# Edits to a helical minibinder at the Leu91–Leu101 helix of a crp-type HTH protein

## The site and the starting design

The site posed a mixed chemical problem. The target, an HTH crp-type domain-containing protein from Listeriaceae, presented a helix with a greasy strip of Leu91, Met94, Val95, Met98 and Leu101. Charged side chains bordered that strip: Arg84, Glu85, Glu87 and Lys88 towards one end, Lys105 and Arg108 towards the other. A binder therefore had to bury hydrophobic surface while answering charges of both signs.

Target sequence: MENNNFIELQKGDKLAGNGEYIVLSGYLACHMSNHLLRFLREGERVMLDDRLLPKELGYSACTAVRLLKLDRSMASVLTEGRYREFEKELLSLMVERMDLLTLQKKQRLVRTLLKLGKEVGVLEGENCRIPKVWSQLELASYINCTREYLLCQKRILKEEGVILDSYQWVLMDWDKWVGKELSHSI

The starting binder was a 91-residue helical minibinder that met the target through its helices 1 and 3.

Starting binder sequence: MLESRLDSAFALFKVVYKLFEAFMDNAGDGQKKELRKAFNKFLKRYEDFLEDVDNGDDDDADDDFDDLIDFFFDFFDLILEIDNDDDDDDD

A model of the two together, with the target as the first chain:
Amino acid sequence: MENNNFIELQKGDKLAGNGEYIVLSGYLACHMSNHLLRFLREGERVMLDDRLLPKELGYSACTAVRLLKLDRSMASVLTEGRYREFEKELLSLMVERMDLLTLQKKQRLVRTLLKLGKEVGVLEGENCRIPKVWSQLELASYINCTREYLLCQKRILKEEGVILDSYQWVLMDWDKWVGKELSHSI
Amino acid sequence: MLESRLDSAFALFKVVYKLFEAFMDNAGDGQKKELRKAFNKFLKRYEDFLEDVDNGDDDDADDDFDDLIDFFFDFFDLILEIDNDDDDDDD
């Protein structure tokens, strides 16, 4: 049974079309002016409107993504209010992204890993696994360091026992990460 | 809603100013000149936006807000560039 409200994206595809959507599966990256702000996963709302939201806003698929396009009126006063609140949320994420640069690069990595764990992390026992939403190069770019520096810091974190020795980023003892013993230096 | 954008503009200004001060402390002379130029461009657009709001010029306020976001990203890109130039160590 076909339904025009279902949108399928392949990895790397950009979301096109004004409207409101719900992520049904996969991971979507939210960018402004090519700078990553956050990831979105199953159950999260997506808004795109080139008149009511900043023109810099864009979304790209980190994986295969399936979306449900919501059949909502774009002309209602309540719609405009929702878009203004979403705009404020986006701009707050830009502020957070920029504020990261006040930190030393090691601290940027730790804070970013904590952010990713909260946004898209999957609890596996006591550990938090971060799905493959980023390459190592993209993460290095986000914290504004070299790929070589990032790999060095990953090795150090593994030796300290705070991440698992694995292909994916796995944060060991997630309660400790959330309790902020690793982020107290921020 | 104009109040939402006033809050956002102020939040953008606060982080821009915070980073301007932080990066000016250790910048070389050429970087200081670039930082001051980018900061002044952002500040002028912020002041224009506030003036438009005070005057009730909604269309101008919208245009100035869009420009404010553009200059915010120009400043952000400059900060990233300067941060990279100083990234030969962990300091």
């Amino acid at each position: 049974m076909e339904n025009n409200n279902f949108i399928e994206l392949q990895k790397g595809d950009k979301l096109a079309g004004n409207g409101e959507y719900i992520v049904l599966s996969g991971y979507l990256a939210c960018h402004m002016s090519n700078h990553l702000l956050r990831f979105l996963r199953e159950g999260e709302r997506v808004m795109l409107d080139d008149r009511l939201l900043p023109k810099e806003l864009g979304y790209s698929a980190c994986t295969a993504v399936r979306l449900l396009k919501l059949d909502r009126s774009m002309a209602s006063v309540l719609t405009e209010g929702r878009y203004r609140e979403f705009e404020k949320e986006l701009l707050s994420l830009m502020v957070e992204r920029m504020d990261l640069l006040t930190l030393q690069k090691k601290q940027r990595l730790v804070r970013t890993l904590l952010k990713l764990g909260k946004e898209v992390g999957v609890l596996e026992g006591e550990n938090c696994r971060i799905p493959k939403v980023w390459s190592q190069l993209e993460l290095a770019s986000y914290i504004n360091c070299t790929r070589e520096y990032l790999l060095c810091q990953k090795r150090i974190l593994k030796e300290e026992g705070v991440i698992l020795d694995s292909y994916q980023w796995v944060l060991m003892d997630w309660d400790k990460w959330v309790g902020k013993e690793l982020s107290h230096s921020i | 809603m104009l109040e939402s954008r006033l809050d956002s503009a102020f939040a953008l200004f606060k982080v821009v100013y915070k980073l301007f001060e932080a990066f000016m402390d250790n910048a070389g002379d050429g970087q200081k000149k670039e930082l001051r130029k980018a900061f002044n461009k952002f500040l002028k657009r912020y002041e224009d936006f506030l003036e438009d709001v005070d005057n009730g010029d909604d269309d101008d306020a919208d245009d100035d807000f869009d420009d404010l976001i553009d200059f915010f990203f120009d400043f952000f890109d400059l900060i990233l560039e300067i941060d990279n130039d100083d990234d030969d160590d962990d300091d």

Every structure and every binding outcome below was computed; nothing was measured. Each step was compared with the template, the best design at that point, which was at first the starting binder.

## The central hydrophobic seam

Step 1 combined Leu12→His in helix 1 with Phe73→Ser in helix 3. The binding call for the pair against the target was a predicted loss, and the template stayed as it was. Phe73 had packed against target Met32, Ser33, His35, Glu56 and Met94, whereas Ser73 only grazed Ser33 and His35. His12 made firmer contact with Leu91 and Val95 than Leu12 had. The likeliest reason was the loss of a large aromatic surface at position 73, though the edits were not separated.

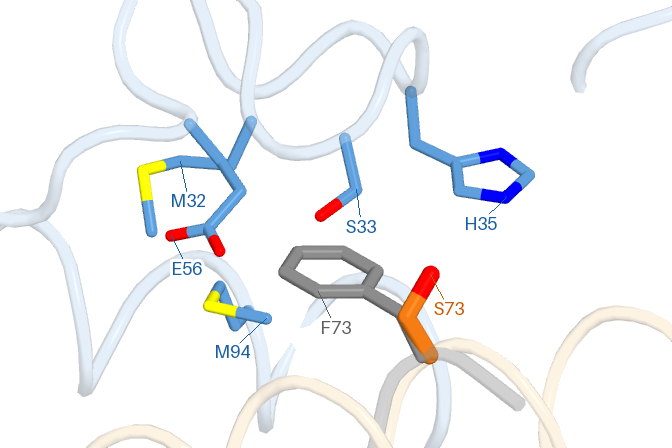
Close-up of Phe73→Ser, with the old side chain in gray, the new one in orange and target residues Met32, Ser33, His35, Glu56 and Met94 in blue. The close-ups each come from a single predicted structure, whose polar contacts are dashed; some don't hold up in repeat predictions, and the text doesn't count them.

Step 2 combined Val15→Leu in helix 1 with Phe65→Ile at the start of the helix 3 contact surface. Outcome of the two edits: they were predicted to destabilize the complex with the target severely, and neither was kept. Val15 had packed on target Val95, Met98 and Asp99; Leu15 kept the first two. Phe65 had covered Leu91, but Ile65 made no lasting contact. The smaller, non-aromatic side chain at 65 may have left Leu91 less well covered.

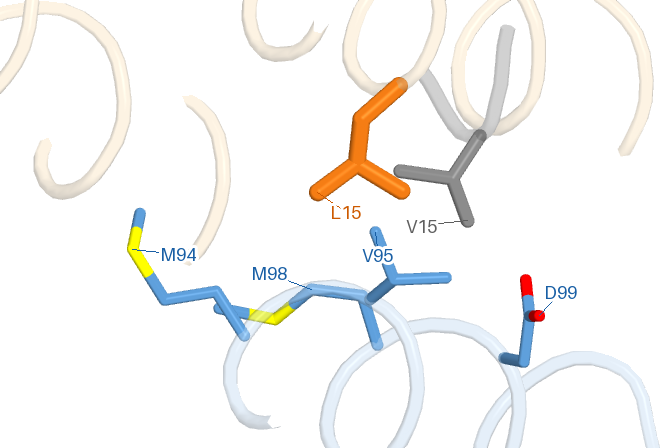
Close-up of Val15→Leu with target residues Met94, Val95, Met98 and Asp99.

Step 3 combined Arg5→Asp near the start of helix 1 with Phe72→Val in helix 3. The binder bearing both was predicted to engage the target about as tightly as the template did, and the template was retained. Arg5 had formed a salt bridge with target Glu87 while lying close to Arg84; Asp5 reversed the arrangement, pairing with Arg84 and facing Glu87. Val72 still packed on Met94 and Met98, as Phe72 had. With charges of both signs nearby, either sign at position 5 could plausibly find a partner.

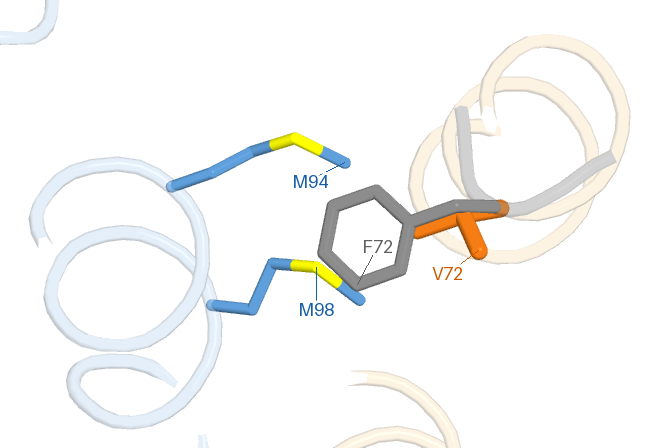
Close-up of Phe72→Val with target residues Met94 and Met98.

Step 4 combined Ser8→Asp in helix 1 with Ile69→Met in helix 3. It was through these two edits that the binder was modified, and its predicted affinity for the target fell; the template did not change. Asp8 kept the packing of Ser8 on target Leu91 and added a salt bridge with Arg84, but it also lay near the like charge of Glu87. Met69 kept Leu91, gained Met94 and gave up Pro54. These mixed contacts did not clearly explain the loss.

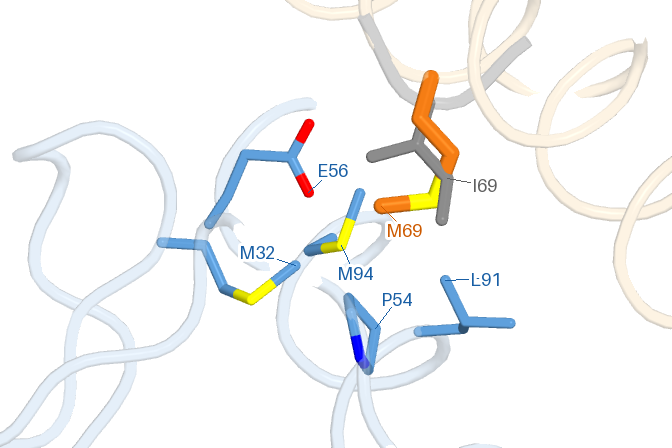
Close-up of Ile69→Met with target residues Met32, Pro54, Glu56, Leu91 and Met94.

## The charged borders

Step 5 combined Arg5→Glu and Asp7→Leu in helix 1 with Phe76→Tyr in helix 3. With all three in place, the result was predicted to be a much looser binder of the target than the template, which was kept. Glu5 exchanged a salt bridge with target Glu87 for one with Arg84. Asp7 had packed on Lys88 and paired with its charge, while Leu7 held no steady contact. Tyr76 preserved the packing of Phe76 on His35, Arg97, Met98 and Leu101 and added a hydrogen bond to Arg97. Removing the negative charge beside Lys88 may have contributed, although step 3 had lost the same salt bridge without a predicted cost.

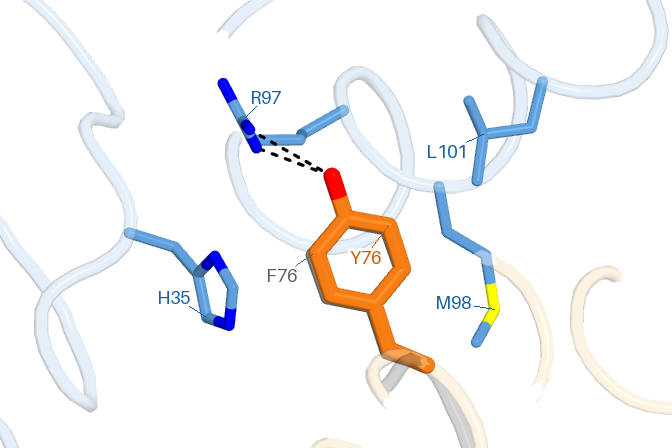
Close-up of Phe76→Tyr with target residues His35, Arg97, Met98 and Leu101.

Step 6 combined Arg5→Lys in helix 1 with Asp83→Glu and Asn84→Glu towards the end of helix 3. The binding call for this trio was a predicted loss, and the template stood. Lys5 made only slight contact with target Glu87, without the salt bridge of Arg5. Glu83 kept its salt bridge with Arg108 and its hydrogen bond to Asn144, but lost the salt bridge with Lys105. Glu84 lost the hydrogen bond that Asn84 had made to Asn144. Fewer polar pairings at both ends may account for the result, with no single edit identifiable as the cause.

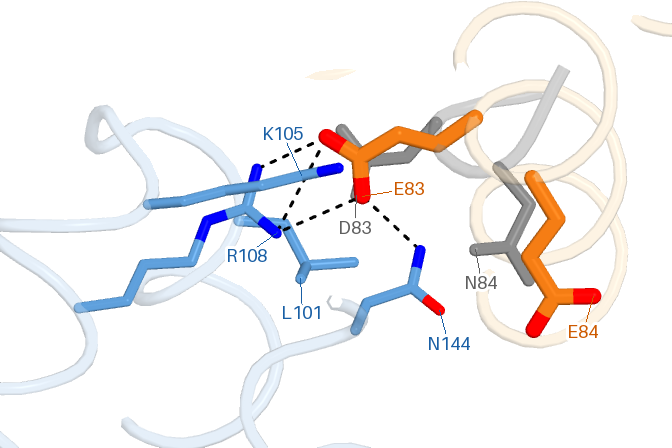
Close-up of Asp83→Glu and Asn84→Glu with target residues Leu101, Lys105, Arg108 and Asn144.

Step 7 combined Asp7→Tyr in helix 1 with Asp83→His in helix 3. Together they were predicted to destabilize the complex with the target, and the template was unchanged. Tyr7 still packed on target Lys88 but could not supply the negative charge of Asp7. Asp83 had bridged to Lys105 and Arg108; His83 kept the hydrogen bond to Asn144 and packed on Leu101 and Asn144 instead. The loss of negative charge facing basic residues was a reasonable explanation at both positions.

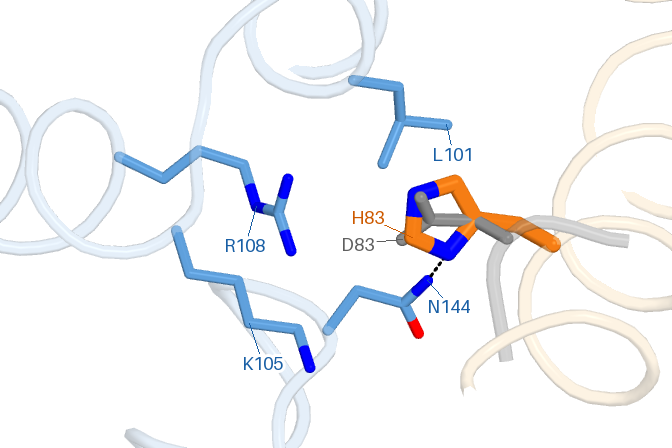
Close-up of Asp83→His with target residues Leu101, Lys105, Arg108 and Asn144.

Step 8 combined Phe76→Tyr with Asp83→Ser, both in helix 3. The binder carrying them was predicted to engage the target less tightly than the template did, so neither was adopted. Tyr76 kept every contact of Phe76, packed on target Met94 as well and gained a hydrogen bond to Arg97. Ser83, by contrast, lost both salt bridges, with Lys105 and Arg108, and merely brushed Asn144. The missing charge at 83 was the more likely source of the loss, but the pair was not tested apart.

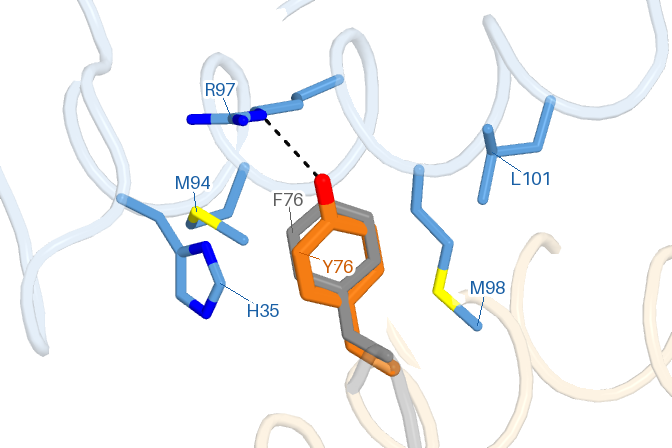
Close-up of Phe76→Tyr with target residues His35, Met94, Arg97, Met98 and Leu101.

## The start of helix 1

Step 9 combined Ser4→Val at the start of helix 1 with Asp66→Glu in helix 3. With these edits the binder's predicted affinity for the target rose, and both were carried forward into a new template. The side chain of Ser4 had made a hydrogen bond to the backbone of target Arg84; Val4 instead packed on Arg84, Glu85 and Lys88. Position 66 had no steady contact before or after. The gain may have come from hydrophobic contact between Val4 and the carbon-rich portions of those long side chains, though an effect of Glu66 was not excluded.

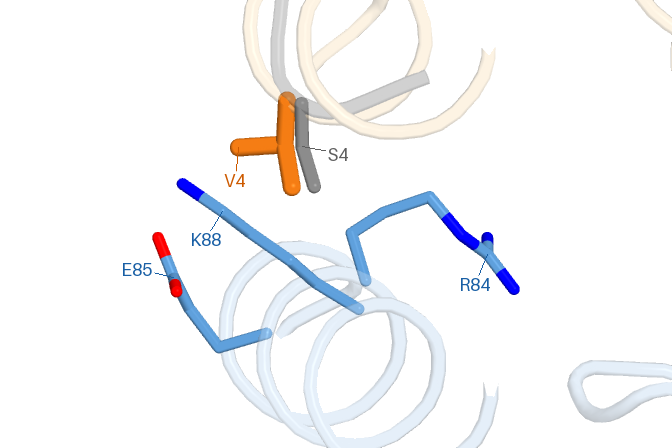
Close-up of Ser4→Val with target residues Arg84, Glu85 and Lys88.

Step 10 combined Ala11→Gly in helix 1 with Ile69→Val in helix 3. The resulting binder was predicted to be about as tight a binder of the target as the template, which remained in place. Gly11 grazed target Val95 just as Ala11 had. Val69 kept the packing of Ile69 on Leu91 but lost Pro54. The retained Leu91 contact may have been sufficient, since valine is only slightly smaller than isoleucine.

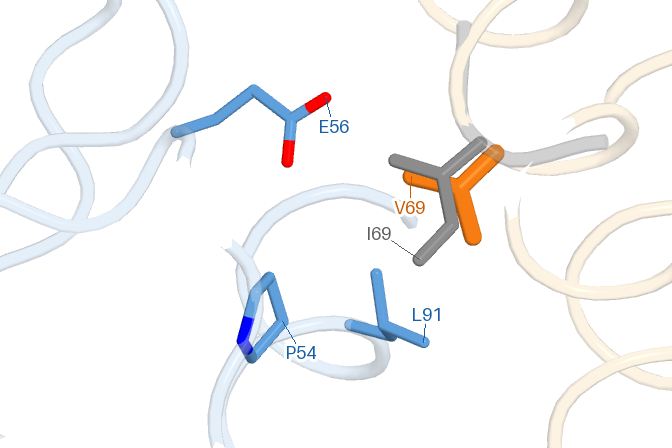
Close-up of Ile69→Val with target residues Pro54, Glu56 and Leu91.

Step 11 combined Val4→Glu and Ala11→Val in helix 1 with Phe76→Val in helix 3. The binding call for the combination was a large predicted loss, and the template was kept. Glu4 still packed on target Arg84 but came close to the like charge of Glu85 and lost Lys88. Val11 changed little, touching Val95 lightly as before. Phe76 had spanned His35, Met94, Arg97, Met98 and Leu101, whereas Val76 reached only Met98. That shrinkage of the hydrophobic contact probably mattered, but Glu4 could also have contributed.

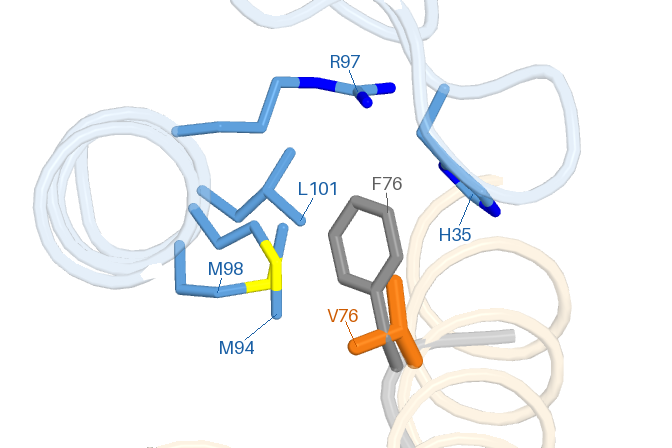
Close-up of Phe76→Val with target residues His35, Met94, Arg97, Met98 and Leu101.

## The far end of helix 3 and its surroundings

Step 12 combined Val16→Asn in helix 1 with Asp70→Lys and Asn84→Arg in helix 3. The three edits were predicted to stabilize the complex with the target, and all became part of a new template. Asn16 touched target Met98 as lightly as Val16 had. Asp70 had paired with Lys55 but sat near the like charge of Glu56; Lys70 made slight contact with Glu56. Binder Arg84 gained a hydrogen bond to Asn144 and packed on it, where Asn84 had made only weak contact. The longer side chain at 84 was a plausible contributor, but the gain belonged to the set.

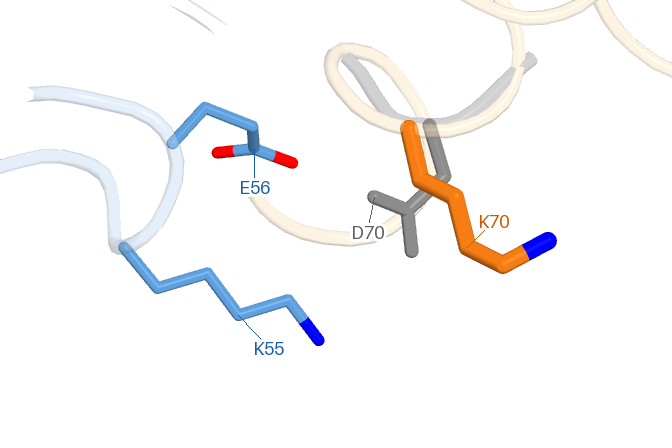
Close-up of Asp70→Lys with target residues Lys55 and Glu56.

Step 13 combined Leu12→Met in helix 1 with Ile82→Val in helix 3. The binder bearing the pair was predicted to engage the target about as tightly as the template did, and the template was retained. Met12 packed on target Leu91 as Leu12 had, and position 82 had no steady contact in either form. Both edits replaced one hydrophobic side chain with another, which was consistent with the flat result.

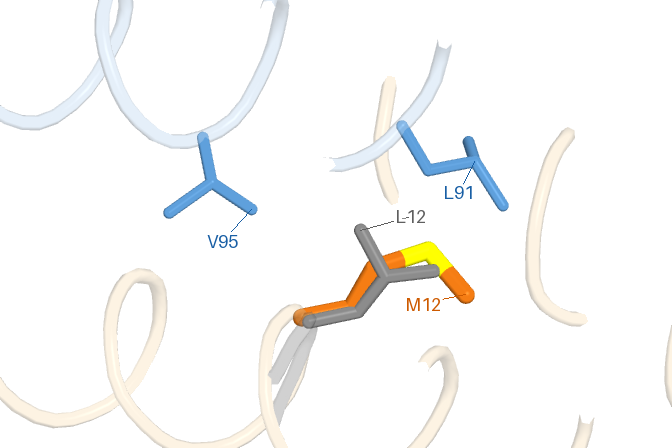
Close-up of Leu12→Met with target residues Leu91 and Val95.

Step 14 combined Val4→Leu in helix 1, Arg84→Leu in helix 3 and Asp90→Asn in the C-terminal loop. Predicted affinity for the target held steady, and the template was not altered. Leu4 kept target Arg84 and Glu85 but lost Lys88. Binder Leu84 lost the hydrogen bond to Asn144, yet packed on Asn144 and Cys145. Asn90 added a faint touch on Tyr149. New hydrophobic contact at 84 may have offset the lost polar one.

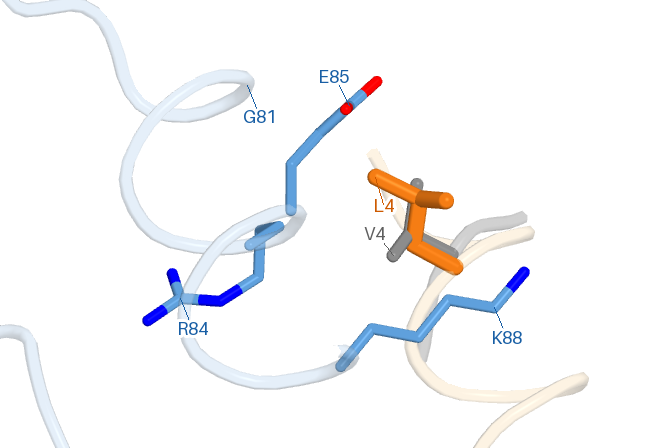
Close-up of Val4→Leu with target residues Gly81, Arg84, Glu85 and Lys88.

Step 15 combined Phe65→Gln and Leu80→Asn in helix 3 with Asp89→Glu in the C-terminal loop. The outcome was predicted to be a far looser binder of the target than the template, which stayed in place. Phe65 had packed on target Glu87 and Leu91; Gln65 barely reached Glu87. Asn80 kept a hydrogen bond to Asn144 but lost the packing of Leu80 on Leu101 and Asn144. Position 89 made no steady contact. Replacing two hydrophobic side chains with polar ones probably weakened the seam.

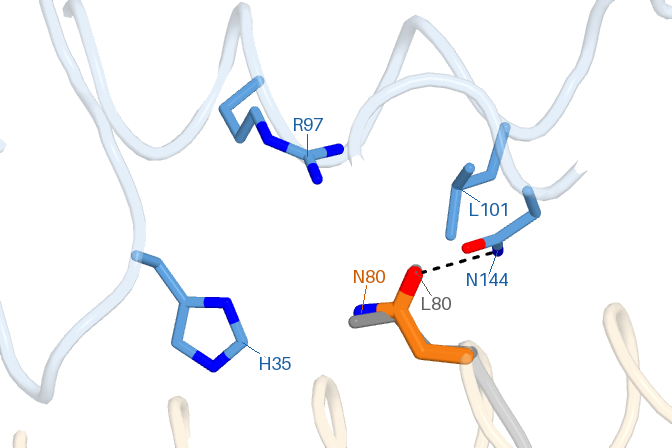
Close-up of Leu80→Asn with target residues His35, Arg97, Leu101 and Asn144.

Step 16 combined Phe65→Pro and Phe76→Tyr in helix 3 with Asp89→Leu in the C-terminal loop. The binding call for these edits was a large predicted loss, and none was adopted. Pro65 made no steady contact, abandoning target Glu87 and Leu91. Tyr76 lost Met94 but kept the other four packing partners and gained a hydrogen bond to Arg97. Leu89 packed on Tyr149. Proline generally disfavors the interior of a helix, so position 65 was the leading suspect, without being isolated.

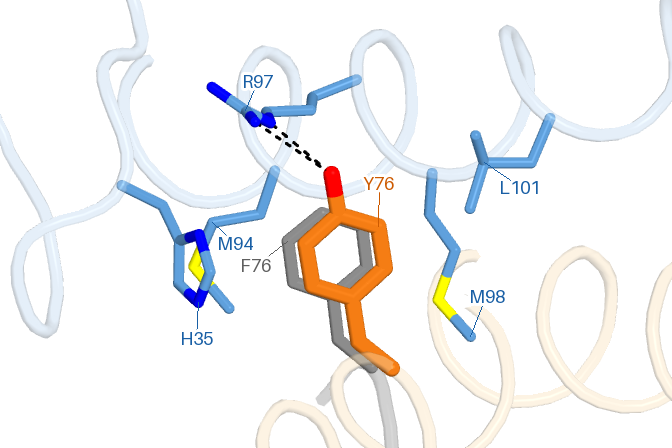
Close-up of Phe76→Tyr with target residues His35, Met94, Arg97, Met98 and Leu101.

## The overall best design

The best design overall was the template formed at step 12, predicted to bind better than the starting binder. It carried Ser4→Val, Val16→Asn, Asp66→Glu, Asp70→Lys and Asn84→Arg.

Final binder sequence: MLEVRLDSAFALFKVNYKLFEAFMDNAGDGQKKELRKAFNKFLKRYEDFLEDVDNGDDDDADDDFEDLIKFFFDFFDLILEIDRDDDDDDD

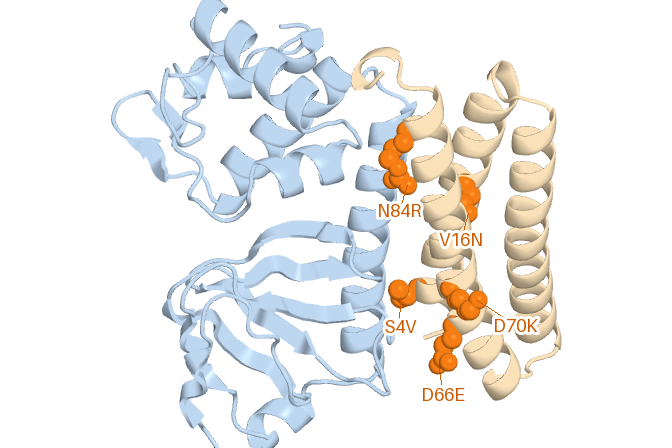
The whole final complex, with the target in pale blue, the binder in pale orange and the side chains that differ from the start as orange spheres.

## What this target wants from a binder

The predictions favored a broad hydrophobic seam flanked by matched charges. Because every step joined several edits, these lessons describe trends rather than isolated effects.

Phe65 was the most consistent anchor: isoleucine, glutamine and proline there all appeared in large predicted losses. Phe73 and Phe76 covered wide patches, and sets that shrank them to serine or valine fared worse. Tyrosine at 76 preserved most packing but appeared only in losing sets, so its own effect stayed unresolved. Leu80 was best left hydrophobic. Positions 12, 69 and 72 had more latitude, tolerating methionine, valine and valine respectively.

At the borders, the predictions favored aspartate at 83, facing target Lys105 and Arg108; glutamate, histidine and serine all accompanied losses. Aspartate at 7, beside Lys88, was also the safer choice over leucine or tyrosine. Position 4 favored a small hydrophobic side chain: valine came with a gain, leucine was tolerated, and glutamate near target Glu85 came with a loss. At 84, arginine came with a gain and leucine was tolerated, while glutamate belonged to a losing set.

The main things to avoid were small or polar replacements for the large hydrophobic residues at 65, 73, 76 and 80, proline within helix 3, and loss of negative charge opposite the target's basic residues. An added hydrogen bond or salt bridge did not reliably compensate for such changes.